# Mutating a nanobody against a bacterial thiamine-binding protein

The target was a bacterial thiamine-binding protein domain-containing protein.

Target sequence: MKATAELQVIPIGNGVSVREEVTRVVGLLKAHDFLVETHASGTNIEGEMNAILAAVGQVHEVLHREGSVRLVSYLKLETRTDKEPTLAGKALRNDG

Starting nanobody (VHH), numbered sequentially along the chain: EVQLVESGGGLVQPGGSLRLSCAASGFIVGYYLMSWVRQAPGKGLEWIGRINLAGKTKYNPSLQSLVTISRDNSKNTLYLQMNSLRAEDTATYYCARSGPGDVDALEYWGQGTTVTVSS

A model of the two together, with the target as the first chain:
């Protein structure tokens, strides 16, 4: 089923730039068939629900392999049955 | 050290089938976007398709009915199955790995394996 999500990954540890870890997270998400929108506090995702959940797990595995010691993630996941969820922001126009 | 080694190329008759392999080392193949690309003699590079981290594939529309990309994570190996081969499919076939942040950039390439389809 289609879903939207907001993912924030918080590396807890050293030395390697937070920017590099954030870049890696965005790259991993973009390597899936998601619509991805990055913002200051995280990344918005639109795609298949089970694929989103699997991608969160892969982000943790990859970042740990690449040297992250501890990771905390917040995932807000939205699904609905009355229409397809989308990442369309507050539209000033049609389709709302 | 990142390495990609293609194998399985050779001579095949028109209408035949062939499975190419790409053995990866120095990274986990399931954690990157992986692609197949080919180059016919005297021609430019032609993108065949890719497999994402979830195992979903996308293909060049002109080749979609002829090729299948798969991955075996336990062997760290990428595959390209080709069917109904034609003389125009004669090429060197490469596997390639994307960059960690730029999924459109193919940063590591194998040496290629040559497929010859003789008519």

All structures and mutation effects described here were inferred from computational predictions, and none was measured.

## 1. Position 54

The first mutant changed A to Y at position 54, in the binder's CDR2 loop, and predicted binding was reduced. Neither version could be placed reliably on the target, so contacts offered no explanation. The starting design remained the incumbent, the best so far and the parent of the next mutant.

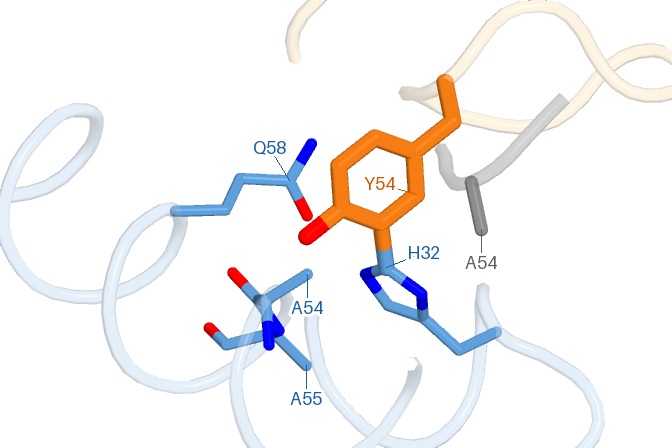
A to Y at position 54 near target H32, A54, A55 and Q58, with the old side chain gray, the new one orange and target residues blue. Only one of the repeated predictions is pictured each time, with dashes for its possible hydrogen bonds; the description keeps to bonds found in a majority of the models.

## 2. Position 31

Changing Y to D at position 31, in CDR1, greatly increased predicted affinity. The binder now adopted a defined pose in which its D31 formed a salt bridge with target R65, rested against target V62 and made a backbone hydrogen bond to target R24. A small acidic residue probably suited this arginine-rich patch, despite the like charge of target E66 nearby. This mutant became the incumbent.

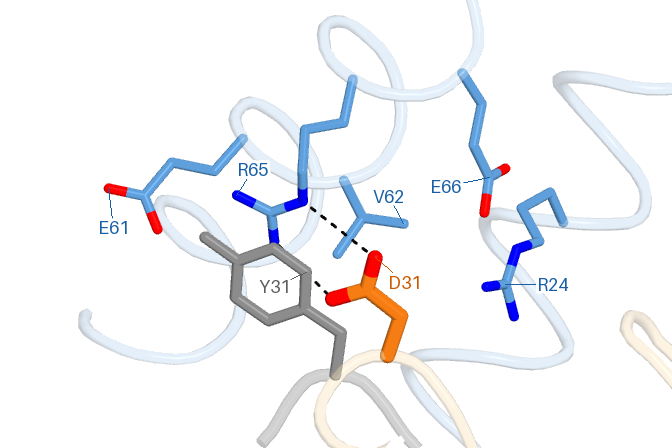
Y to D at position 31, with target R24, E61, V62, R65 and E66.

## 3. Positions 50, 54, 100 and 101

This mutant combined R to Y at position 50, A to Y at position 54, P to H at position 100 and G to H at position 101, and was predicted to destabilize the complex. Binder Y50 traded a salt bridge with target D33 for a hydrogen bond and packing. Binder Y54 reached target A51 and A54, while in CDR3, H100 contacted target R24 and H101 hydrogen-bonded to target E20. The added contacts did not explain the decline, and the set was dropped.

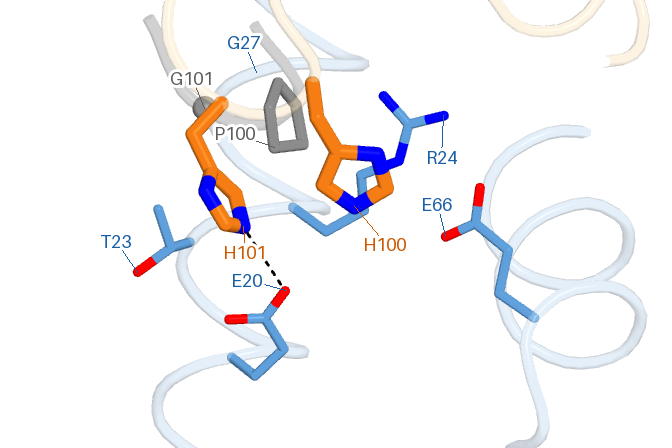
P to H at position 100 and G to H at position 101, with target E20, T23 and R24.

## 4. Position 52

With N to K at position 52, predicted affinity decreased. Binder N52 had only brushed target A31, H32 and D33, whereas K52 packed against the first two, hydrogen-bonded to the H32 backbone and formed a salt bridge with D33. However, binder R50 lost its own bridge to that aspartate, and binder P100 lost its packing against target R24. The lysine may have displaced more than it contributed, and it was not kept.

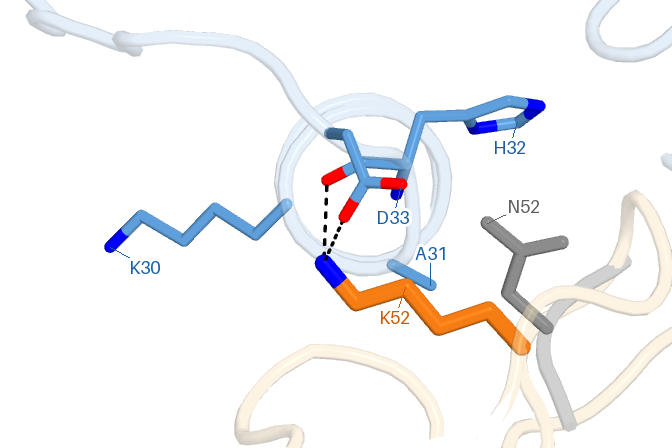
N to K at position 52, with target K30, A31, H32 and D33.

## 5. Positions 30, 32, 50 and 56

Together, G to A at position 30, Y to T at position 32, R to G at position 50 and K to R at position 56 were predicted to be severely damaging. No reliable pose remained. In the incumbent, Y32 had leaned on target R24 and R50 had paired with target D33. Removing those side chains may have contributed, but no single mutation could be blamed.

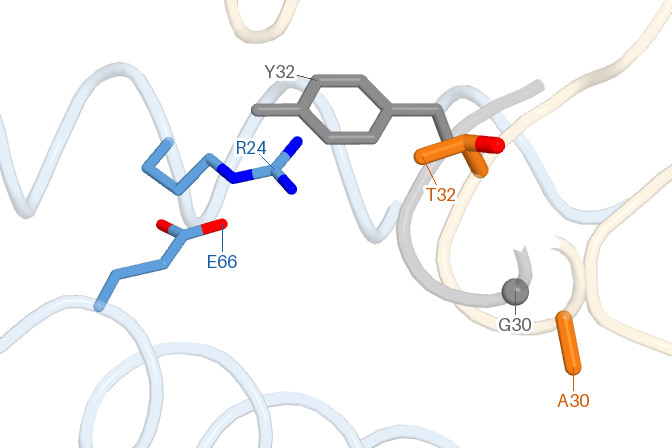
Y to T at position 32 and G to A at position 30, with target R24 and E66.

## 6. Position 103

The mutation V to P at position 103 left predicted binding essentially unchanged. Binder V103 had lain against target G27, K30 and A31, and proline retained the latter two. Either compact nonpolar residue seemed adequate for this helical surface. The incumbent kept its valine.

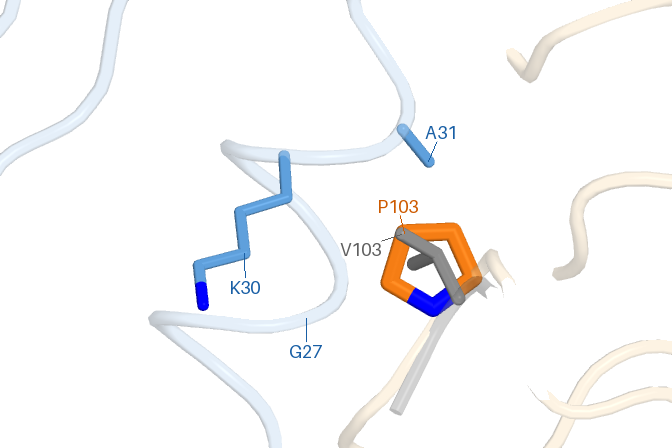
V to P at position 103, with target G27, K30 and A31.

## 7. Position 31

After D to Q at position 31, the nanobody was far less likely to bind, by the model, and its pose became uncertain. Glutamine can form hydrogen bonds, but it is longer than aspartate and lacks the charge for a salt bridge with target R65. This single mutation suggested that charge, short reach or both mattered, and binder D31 stayed.

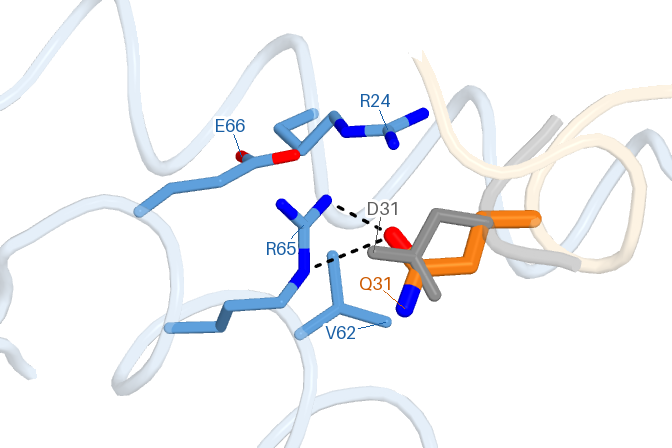
D to Q at position 31, with target R24, V62, R65 and E66.

## 8. Positions 30, 53, 58 and 100

The next mutant carried G to N at position 30, L to W at position 53, K to N at position 58 and P to W at position 100. Predicted binding was sharply reduced, and no dependable pose emerged. Binder L53 had fitted against target Q58, and binder P100 against target R24. The tryptophans may have been too bulky, though neither was tested alone.

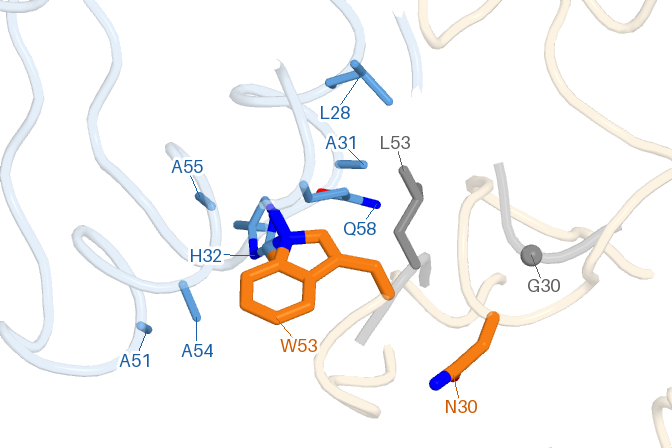
L to W at position 53 and G to N at position 30, with target L28, A31, H32 and Q58.

## 9. Positions 28, 29, 31 and 99

Combining I to D at position 28, V to I at position 29, D to W at position 31 and G to R at position 99 was predicted to destabilize the complex greatly. The binder no longer had a clear placement. Its V29 and G99 had made no lasting contacts, whereas I28 and D31 had both engaged target R65. Losing D31 was a plausible cause, given mutant 7.

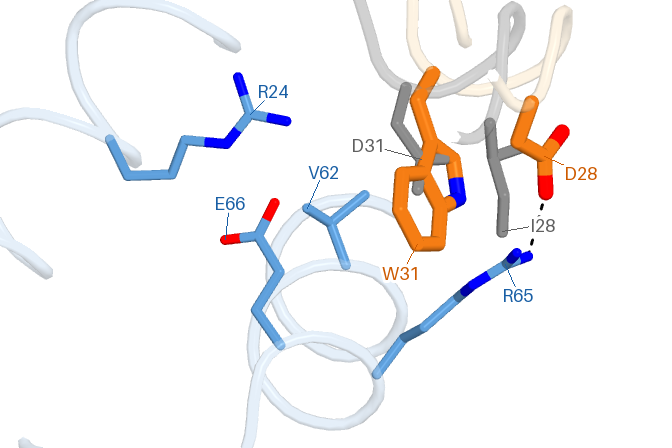
D to W at position 31 and I to D at position 28, with target R24, V62, R65 and E66.

## 10. Positions 31 and 100

Pairing D to Y at position 31 with P to D at position 100 decreased predicted affinity steeply and left the pose unresolved. The first mutation restored the starting tyrosine, removing the acidic partner of target R65. An aspartate at binder position 100, which had faced target R24, did not compensate.

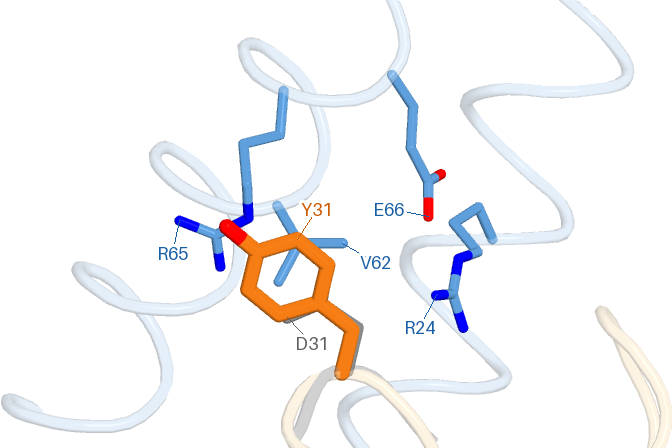
D to Y at position 31, overlaid on the incumbent's pose, with target R24, V62, R65 and E66.

## 11. Positions 31, 58, 100 and 103

The mutations D to E at position 31, K to E at position 58, P to Q at position 100 and V to W at position 103 were predicted to be highly damaging. Again there was no trustworthy pose. Glutamate preserved the charge at position 31, so its extra length may have mattered. The other mutations could equally have been responsible, including those facing target R24, K30 and A31 from CDR3.

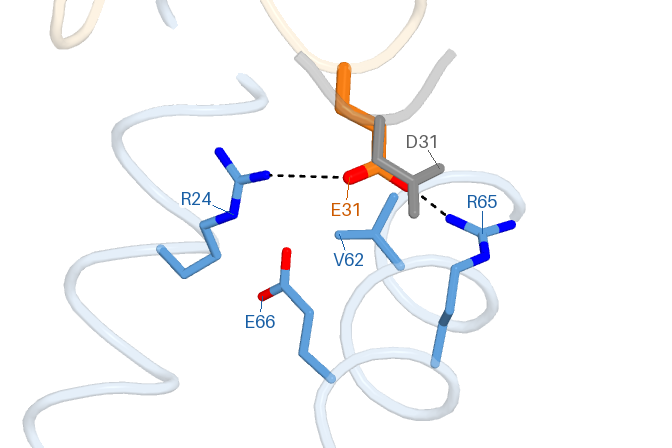
D to E at position 31, with target R24, V62, R65 and E66.

## 12. Positions 28 and 32

Changing I to L at position 28 and Y to F at position 32 was predicted to be tolerated, with no clear gain. Binder L28 still packed against target R65, and F32 against target R24. The tyrosine hydroxyl therefore appeared dispensable in this background. Mutant 2 remained the incumbent.

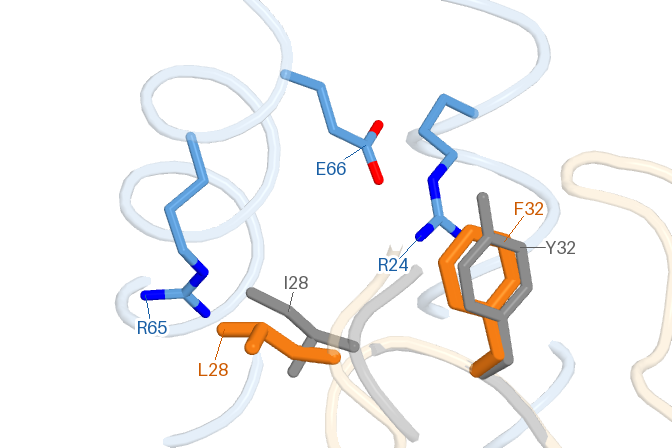
Y to F at position 32 and I to L at position 28, with target R24, R65 and E66.

## 13. Position 33

With L to Y at position 33, predicted binding was about the same. Leucine had grazed target A31, while tyrosine packed against it and hydrogen-bonded to target D33. Binder Y32, N52 and L53 also gained contacts, although binder V103 drew away from target G27. The richer contacts brought no clear benefit, and the mutation was not carried forward.

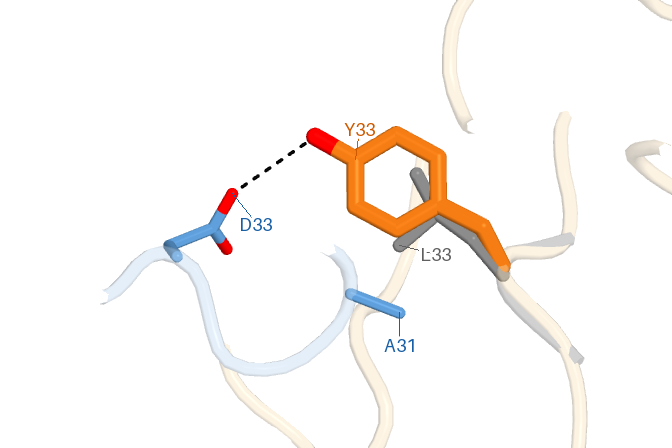
L to Y at position 33, with target A31 and D33.

## 14. Positions 33 and 56

The pair L to V at position 33 and K to S at position 56 improved predicted binding. Two glancing contacts became firmer, as binder V33 packed against target A31 and S56 hydrogen-bonded to target D33. Binder N52 and L53 also settled onto target A31, with L53 adding a backbone-to-backbone hydrogen bond, while binder R50 lost its salt bridge. The smaller side chains may together have let CDR2 sit closer. Both entered the new incumbent.

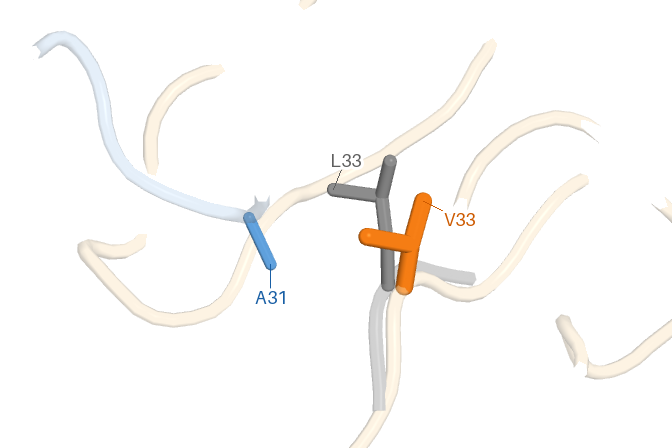
L to V at position 33, with target A31.

## 15. Positions 30 and 100

A mutant with G to T at position 30 and P to L at position 100 was less likely to bind, by the model. These positions kept their respective contacts with target Q58 and R24, but the backbone hydrogen bond between binder L53 and target A31 disappeared. Glycine and proline both shape loops, so a shift in conformation was a possible cause. Neither mutation was kept.

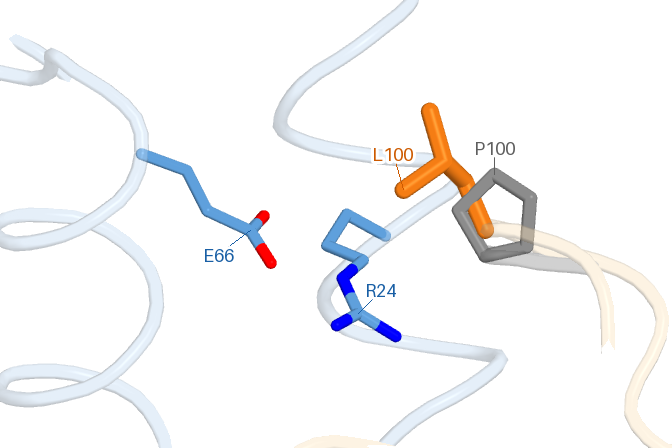
P to L at position 100, with target R24 and E66.

## 16. Positions 28 and 56

Introducing I to D at position 28 and S to N at position 56 decreased predicted affinity. Binder D28 exchanged packing for a salt bridge with target R65, N56 kept the hydrogen bond to target D33, and binder R50 regained its bridge to D33. These seemingly favorable contacts did not account for the result, and the incumbent stood.

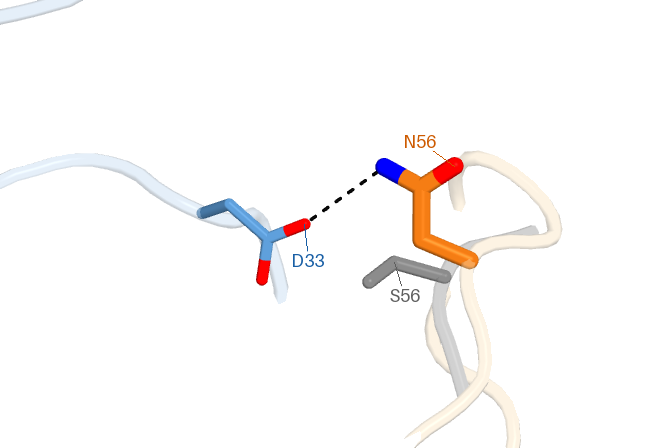
S to N at position 56, with target D33.

## 17. Positions 28, 50, 103 and 104

Together, I to T at position 28, R to F at position 50, V to P at position 103 and D to E at position 104 were predicted to be advantageous. Binder T28 only skimmed target R65, P103 preserved the packing against target K30 and A31, and positions 50 and 104 had no persistent contact before or after. Binder N52 even lost a hydrogen bond to the backbone of target A31. The contacts left the gain unexplained, but all four mutations passed into the new incumbent.

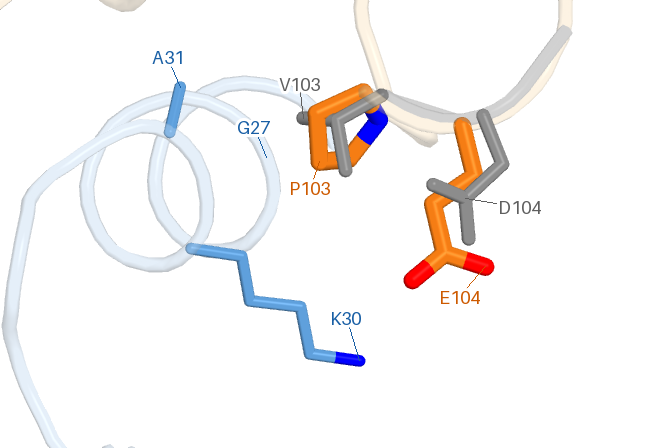
V to P at position 103 and D to E at position 104, with target G27, K30 and A31.

## 18. Position 32

Mutating Y to S at position 32 reduced predicted binding. In the incumbent, Y32 had packed against target R24 and hydrogen-bonded to target R24 and E66. Serine scarcely reached R24, and binder R97 now lay near that like charge. Because phenylalanine had been tolerated earlier, losing the ring probably mattered more than losing the hydrogen bonds.

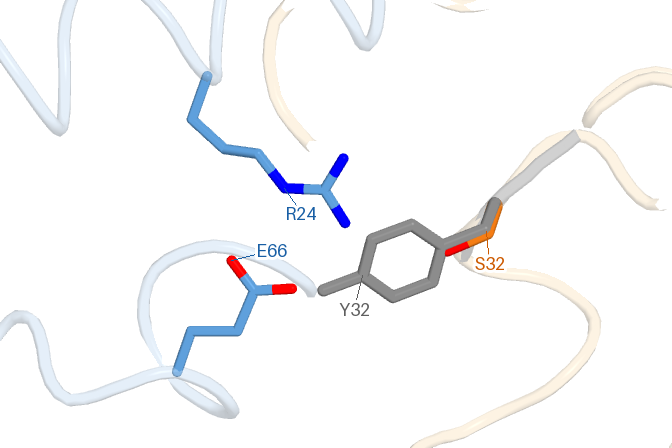
Y to S at position 32, with target R24 and E66.

## What the predictions favored

Mutant 17 was the best design overall, carrying T28, D31, V33, F50, S56, P103 and E104. Its predicted binding was greatly improved over the start, although its modelled interface was only moderately certain.

Final sequence: EVQLVESGGGLVQPGGSLRLSCAASGFTVGDYVMSWVRQAPGKGLEWIGFINLAGSTKYNPSLQSLVTISRDNSKNTLYLQMNSLRAEDTATYYCARSGPGDPEALEYWGQGTTVTVSS

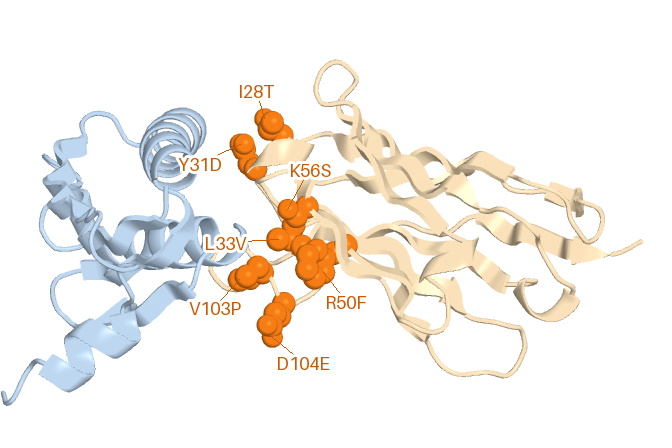
The final complex, with the target pale blue, the binder pale orange and side chains that differ from the start as orange spheres.

Above all, the predictions favored aspartate at binder position 31, facing target R65 and R24, beside an aromatic ring at position 32. Around target A31 and D33, they favored compact V33 together with small, polar S56. Nearby, binder N52 hydrogen-bonded to target D33, and nonpolar L53 lay against target L28, A31, H32 and Q58. In CDR3, P100 contacted target R24, and either proline or valine at position 103 suited target K30 and A31.

The predictions argued against replacing binder D31, shrinking position 32 or placing lysine at position 52. Every mutant that replaced P100 also fared worse, though always with other mutations present. Extra salt bridges and hydrogen bonds alone were no reliable guide to higher predicted affinity.